Binding a MerR family transcriptional regulator with a helical minibinder

A protein surface that mixes hydrocarbon with charge poses a double problem. A partner has to cover the nonpolar side chains while compensating the polar groups for the water they lose. The target here, a MerR family transcriptional regulator from Lachnospiraceae, presents such a surface along its helices and adjoining loops.

The target sequence is: MGKKELTDEYVAMIAGVAAEKAVEAYRKMEDTERKKRERTESKPAKTKKLLTAYRRMKTDVADTEELTEAEKREFRWRFIEDLMGSAGNNCDRTEKDIEKYETKRKQNLFYVQIIDRAMKLYKQECESSPYEEDVRRYREVHAMYIADEPKTVQQISELENVSDKTVYNDFRIACAAISVYLLGA

The starting binder, 89 residues long, is: SLEELEKKLKEDLKKIFSKRYKGNPKLKEIVAEMFLENFIDAIKEKNYKGAILLIINLIENSKAPKEDFEKFIKHLGEYLKEEIKKELS

Structure prediction before any mutation:
Amino acid sequence: MGKKELTDEYVAMIAGVAAEKAVEAYRKMEDTERKKRERTESKPAKTKKLLTAYRRMKTDVADTEELTEAEKREFRWRFIEDLMGSAGNNCDRTEKDIEKYETKRKQNLFYVQIIDRAMKLYKQECESSPYEEDVRRYREVHAMYIADEPKTVQQISELENVSDKTVYNDFRIACAAISVYLLGA
Amino acid sequence: SLEELEKKLKEDLKKIFSKRYKGNPKLKEIVAEMFLENFIDAIKEKNYKGAILLIINLIENSKAPKEDFEKFIKHLGEYLKEEIKKELS
């Protein structure tokens, strides 16, 4: 079998496997199973964990301005698994040798860049909304997780003139919206 | 052509995202491009688990009809096949 025919067969196999698994996943998903999956370790909950680690990651990022394509591929795979896999969030994973320390700093850089982009897009969504509470939610999440000087829930509730309960609910809603911008879905 | 297939892929994704970004076509375009880039990269890197997880996430977040997803998957297969043919020719 020639190299071109093998490559075409390979592409068809990948497309077929991806399509089959997507259809299978869709068929097996009932409302109950979707709700259980969201409650146990939902994508919004994993997003919140990621945002909680943002400042720590940002203080320990690699000096480089560019990651190699191989590094980007590896970190994208880890990010997809962290956000959507069955395992817990791996952004706090500790490397066990010196070589892995620099890899962790590069991963932190990659993750910080994804979060920064997601926050920019979330801001644009909120600013285009006719509802003031959407912009409020952006300000609260930014103050809590992103700004250089973090604010407490109490400080945020006072600044925004809402209850602490409202602030926690705003975080939940914001994390659900932000999660879409982390991977484009 | 690859350009025609890429346009089809973007239109499929925009239809899938239509409810979420009603009235904001710029964000809809950006999100569709982000998803497509991540999915194609996952397939090219043989990251099939990642590709499956991206599809599951798309289904869970969009609530679009099944046929919209199937159309996207069909066009994505055609796009990848054509891209490989171009690279080898």

All structures and outcomes are computed rather than measured, and each effect reflects how a structure prediction model rates the interface. Each step makes substitutions in the reference, the best binder so far, and is compared with it.

The first step changes binder Tyr48 to Met, Ile56 to Asp and Phe69 to Gln. Tyr48 rests on target Ile14, Ile56 grazes target Met29 and Arg37, and Phe69 has no consistent partner. The modelled interaction gets weaker, and the reference stands. Met48 now meets target Ala18, Asp56 brushes Ala25 and Gln69 lies against Tyr26, while the salt bridge from binder Arg20 to target Glu125 is among the contacts lost. Making two hydrophobic positions polar may disturb the binder's own packing, but no single substitution can be blamed.

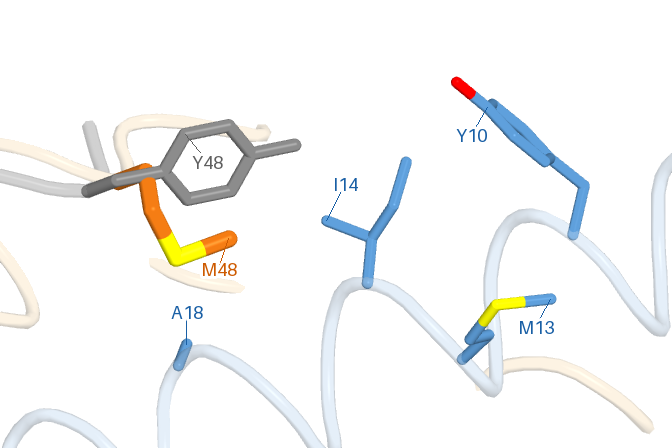
Binder Tyr48 to Met is shown with the old side chain in gray, the new one in orange, and target Tyr10, Met13, Ile14 and Ala18 in blue. In every panel, a dashed line is a polar contact in that particular model; the description keeps to bonds found in a majority of the models.

The next step combines Arg20 to Glu, Asn47 to Asp and Gly50 to Ser. Binder Arg20 pairs with target Glu125 and leans on Val180, while Asn47 touches target Trp77 and Gly50 only skims Trp77 and Ile80. Predicted affinity is far lower, and the variant is dropped. It cannot be placed reliably on the target, so its contacts are unknown. Charge reversal beside Glu125 is a plausible cause, although the other substitutions may contribute.

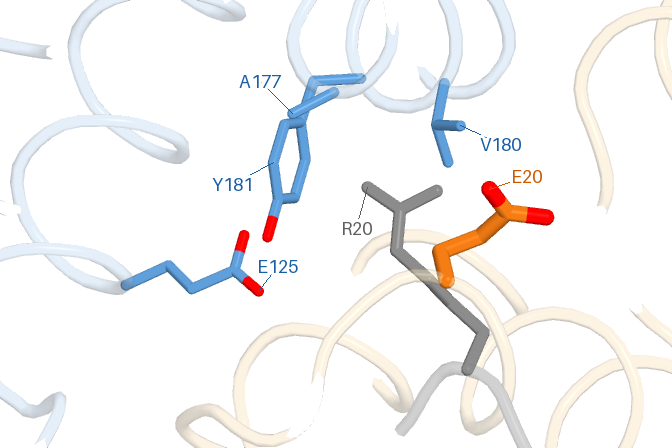
Binder Arg20 to Glu is shown with target Glu125, Ala177, Val180 and Tyr181.

Lys49 to Arg, Lys81 to Val and Leu88 to Arg follow together. Binder Lys49 lies on target Trp77 and pairs with Glu81, Lys81 just reaches target Asp8, and Leu88 touches target Lys4. Predicted affinity is about the same, so none is kept. Arg49 preserves the salt bridge, as expected of another cation, Val81 makes no lasting contact, and Arg88 pairs with target Glu9. That added ion pair brings no evident net benefit.

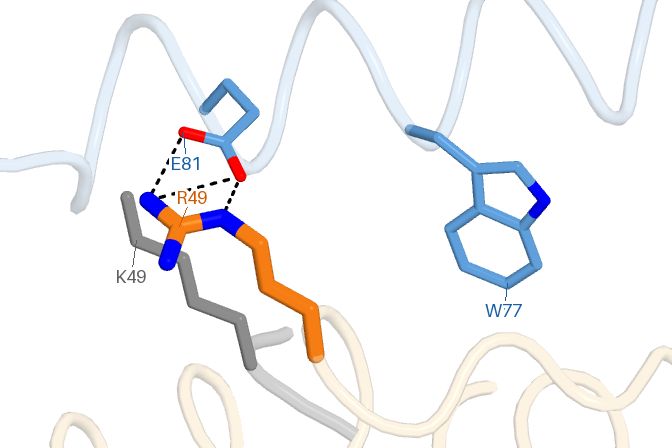
Binder Lys49 to Arg appears beside target Trp77 and Glu81.

Binder Leu54, which sits in the third helix against target Leu183, is then changed to Glu. Predicted affinity decreases, and leucine stays. No dependable arrangement of the complex emerges. The likely difficulty is that a carboxylate is costly to strip of water and gains little from a hydrocarbon neighbor.

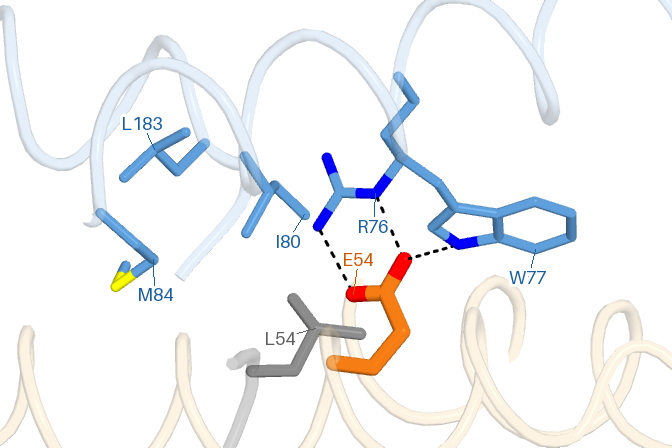
Binder Leu54 to Glu is drawn with target Arg76, Trp77, Ile80, Met84 and Leu183.

Another step joins Asn38 to Glu, Tyr48 to Ile and Leu58 to Tyr. Binder Asn38 forms a hydrogen bond to the backbone of target Leu183, while Tyr48 and Leu58 touch target Ile14 and Ala185, respectively. The modelled interaction gets much weaker, and all three are discarded. The binder's placement is too uncertain to read. Glutamate cannot donate a hydrogen bond as asparagine does, and tyrosine may crowd the end of the target chain, but these possibilities remain unseparated.

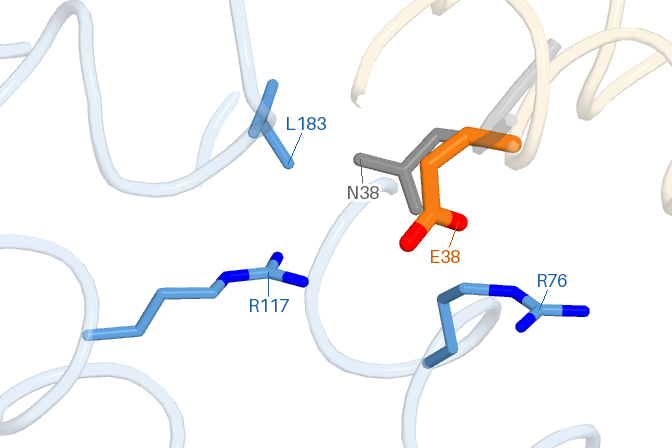
Binder Asn38 to Glu is shown near target Arg76, Arg117 and Leu183.

Next come Asn47 to Gly, Lys49 to Val and Glu60 to Trp. Binder Asn47 and Lys49 both touch target Trp77, and Lys49 and Glu60 form salt bridges with target Glu81 and Arg37, respectively. Predicted affinity is lower, leaving the reference in place. The binder moves, Gly47 and Val49 have no stable partners, and Trp60 spreads over target Glu33, Arg37 and Lys43. The new contacts apparently fail to repay the lost ion pairs and packing.

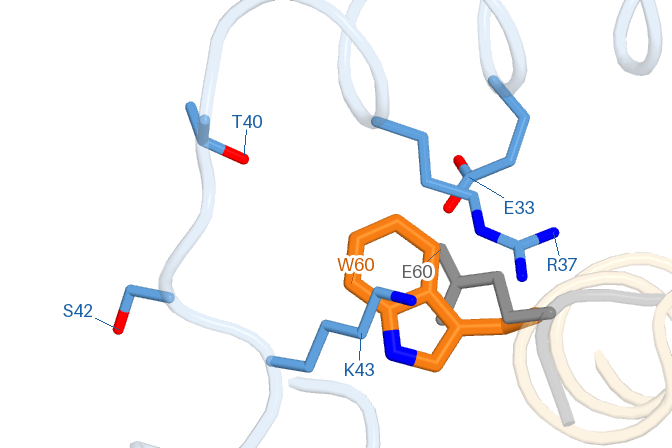
Binder Glu60 to Trp is shown with target Glu33, Arg37 and Lys43, the old binder overlaid on the new arrangement.

Glu60 to Trp is then made alone, again replacing the binder's partner for target Arg37. Predicted affinity decreases, and glutamate is retained. This time the model finds no convincing placement. The substitution is therefore unfavorable without its earlier companions, probably because an acid suits the nearby basic side chains better than a bulky neutral ring does.

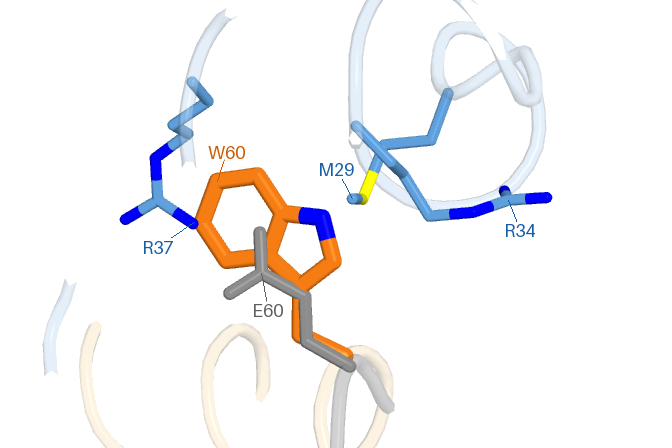
Binder Glu60 to Trp is shown with target Met29, Arg34 and Arg37, the variant overlaid on the earlier design's arrangement.

The following step changes Gly23 to Tyr, in the loop between the binder's first two helices, where glycine makes no persistent contact with the target. The modelled interaction gets much stronger, and this variant becomes the reference. Tyr23 lies against target Pro130, and the binder settles differently. Binder Tyr21, Asn24 and Val31 gain packing against target Glu125, Ser128 and Ala185, respectively, while some contacts disappear, including that of binder Phe17 with Ala185. Aromatic rings associate well with proline, which may explain the gain, although replacing a flexible glycine could also reshape the loop.

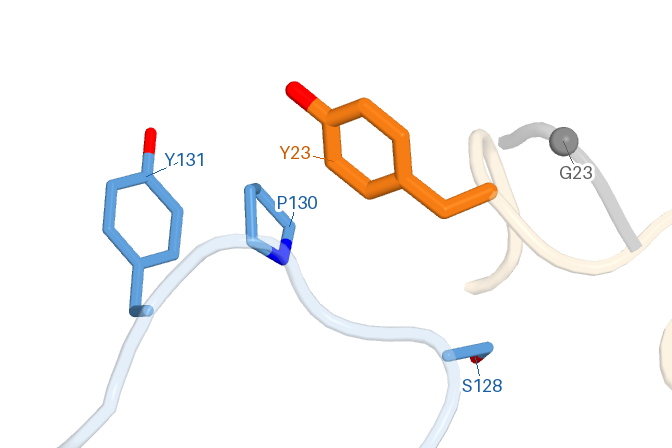
Binder Gly23 to Tyr is shown with target Ser128, Pro130 and Tyr131, the old binder overlaid on the new arrangement.

With Tyr23 in place, Met34 is changed to Thr. This residue of the binder's second helix contacts target Arg117, Leu121 and Gly184. There is little change in predicted affinity, and methionine remains. Thr34 exchanges that packing for a hydrogen bond to Arg117, and binder Lys49 loses its salt bridge to target Glu81. The gains and losses may roughly cancel.

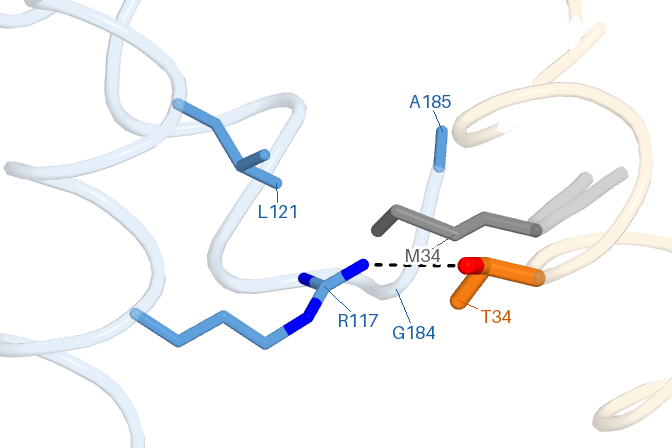
Binder Met34 to Thr appears with target Arg117, Leu121, Gly184 and Ala185.

Gly50 to Phe alters a position in the binder's third helix that makes only glancing contact with target Trp77. Predicted affinity is lower, so the substitution is set aside. The ring does reach target Arg76, Trp77 and Ile80, but the binder is displaced. Its Ala42 and Glu45 lose, respectively, packing and a hydrogen bond with Trp77, and its Lys49 no longer lies against target Glu81. Phenylalanine seems to make room for itself at its neighbors' expense.

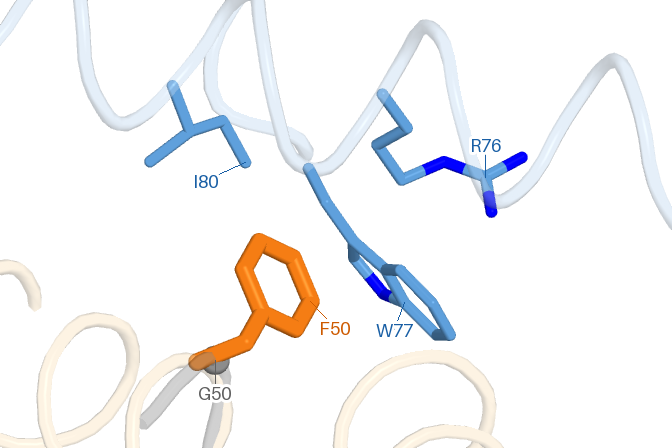
Binder Gly50 to Phe is shown with target Arg76, Trp77 and Ile80, the old binder overlaid on the new arrangement.

The next step combines Phe35 to Tyr, Gly50 to Ile and Asn57 to Ala. Binder Phe35 touches target Ala185, Gly50 grazes target Trp77, and Asn57 hydrogen bonds to target Lys43 while resting on Met84 and Leu183. Predicted affinity increases, and all three join Tyr23 in the reference. Tyr35 forms a hydrogen bond to the backbone of target Val180 and fits against Val180, Leu183 and Gly184. Ile50 meets target Trp77, Ile80 and Glu81, and Ala57 keeps the contact with Met84. Elsewhere, binder Asn38 gains a hydrogen bond to the Leu183 backbone, while Lys49 gives up its salt bridge. The added hydroxyl may anchor the ring, and isoleucine may fill space that phenylalanine overfills, but the credit belongs to the group.

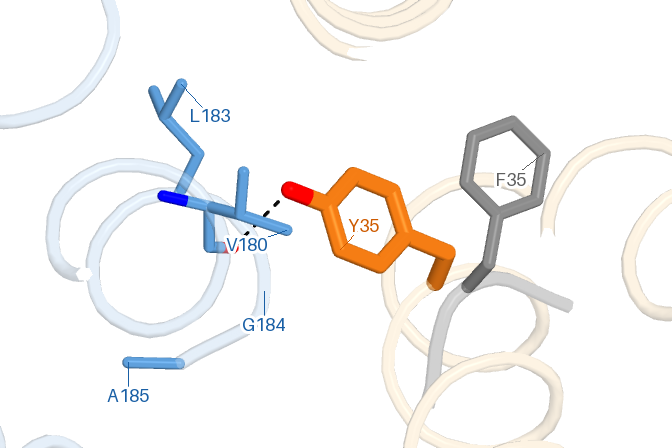
Binder Phe35 to Tyr is drawn with target Val180, Leu183, Gly184 and Ala185.

Glu45 is then changed to Asn. This binder glutamate lies against target Arg73 and Trp77, making a salt bridge to the former and a hydrogen bond to the latter. The modelled interaction is about as strong as before, and the reference is unchanged. Asn45 keeps the packing without either polar bond, while the pairing of binder Lys49 with target Glu81 returns, perhaps in compensation.

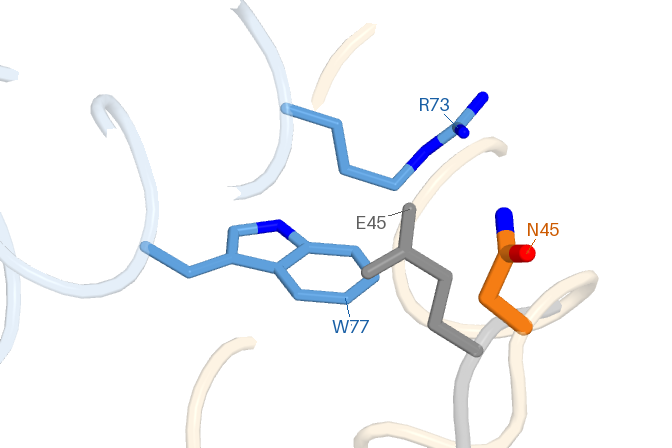
Binder Glu45 to Asn is shown beside target Arg73 and Trp77.

Leu88 to Ile concerns the end of the binder's fourth helix, where leucine has no regular contact with the target in the current reference. Predicted affinity holds about level, and leucine is kept. Isoleucine finds no partner either, as might be expected for an exchange of isomers away from the interface.

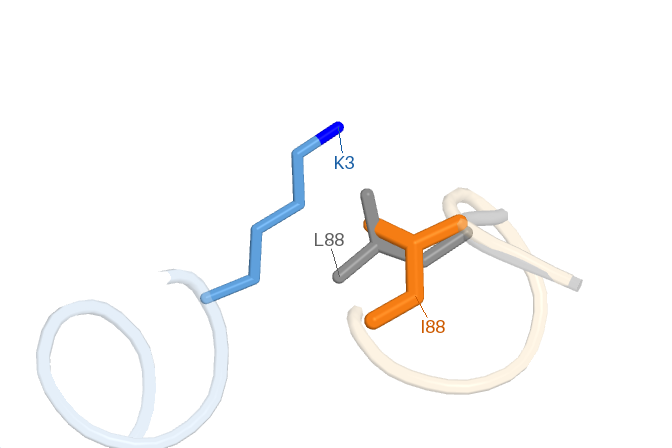
Binder Leu88 to Ile is shown with target Lys3, the old binder overlaid on the new arrangement.

Glu45 to Gln returns to the binder residue bonded to target Arg73 and Trp77. Predicted affinity is essentially unchanged, and the substitution is not adopted. Like asparagine, glutamine touches both target residues without the polar bonds, and binder Lys49 again pairs with target Glu81. Together the two amides suggest that the charge at position 45 is dispensable when the packing survives.

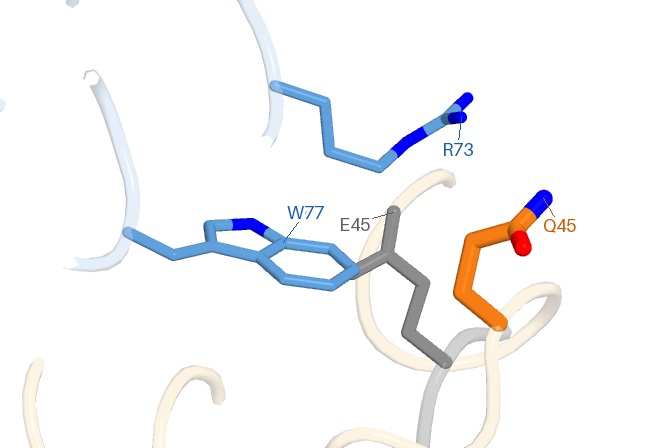
Binder Glu45 to Gln appears with target Arg73 and Trp77.

Asn38 to Leu replaces a binder amide that hydrogen bonds to target Arg76 and to the backbone of Leu183 and Gly184. The modelled interaction gets weaker, so asparagine stays. Leu38 touches target Arg76, Trp77 and Leu183, but the binder repositions and its Tyr35 loses contact with Gly184. Because leucine is broadly similar in shape, the missing hydrogen bonds are the likely cause. This also fits the earlier variant that contains Glu38.

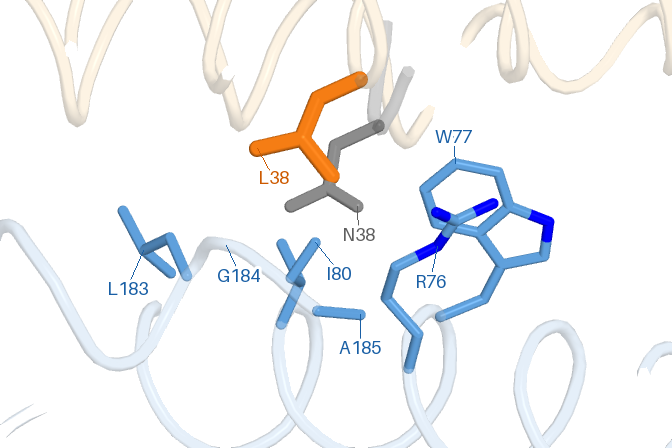
Binder Asn38 to Leu is drawn with target Arg76, Trp77, Leu183 and Gly184.

Binder Lys85, in the fourth helix and only marginally in contact with target Asp8, is changed to Arg. No appreciable change in predicted affinity follows, and lysine is retained. Arginine is just as loosely engaged with Asp8, so one peripheral cation appears to serve as well as the other.

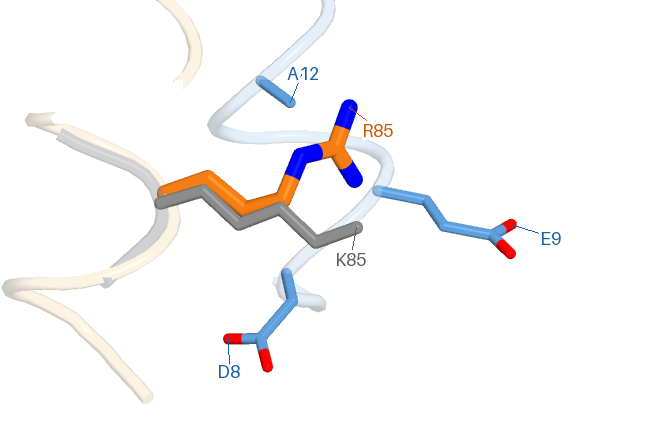
Binder Lys85 to Arg is shown near target Asp8, Glu9 and Ala12.

The best design overall carries Gly23 to Tyr, Phe35 to Tyr, Gly50 to Ile and Asn57 to Ala. Its predicted affinity is far higher than that of the starting binder, and its interface is modelled with confidence.

Its sequence is: SLEELEKKLKEDLKKIFSKRYKYNPKLKEIVAEMYLENFIDAIKEKNYKIAILLIIALIENSKAPKEDFEKFIKHLGEYLKEEIKKELS

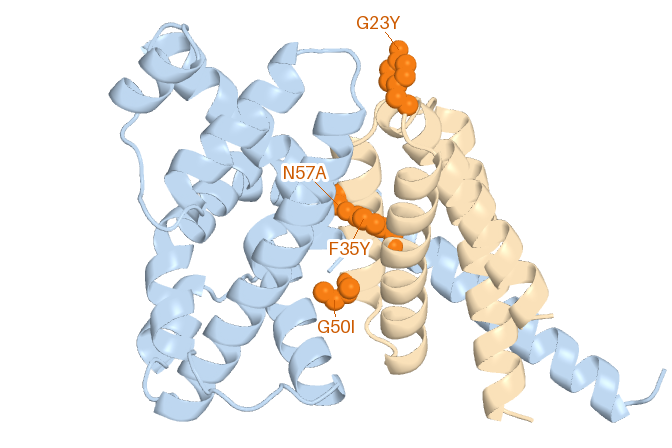
The whole final complex is shown with the target in pale blue, the binder in pale orange, and the side chains that differ from the start as orange spheres.

Against this target, the predictions favor a binder with tyrosine at position 23 to meet target Pro130, the clearest gain from a single substitution. They favor hydrogen bond donors facing the backbone near the target's C-terminus, with Asn38 supported directly and Tyr35 as part of a group. Along target Trp77, Ile80 and Met84, the favored design presents aliphatic side chains at positions 50, 53, 54 and 57. It also keeps complementary charges, with binder Arg20 opposite target Glu125 and binder Glu60 opposite a basic target residue, Arg37 at the start and Lys43 at the end.

Binder positions 34, 45, 85 and 88 tolerate the substitutions tried. The predictions disfavor an acid at 54, phenylalanine at 50, tryptophan at 60 and leucine at 38, and, less certainly because they come with other changes, acids at 20 and 38. A larger side chain appears useful here where it reaches free surface, and costly where it displaces polar bonds that the interface relies on.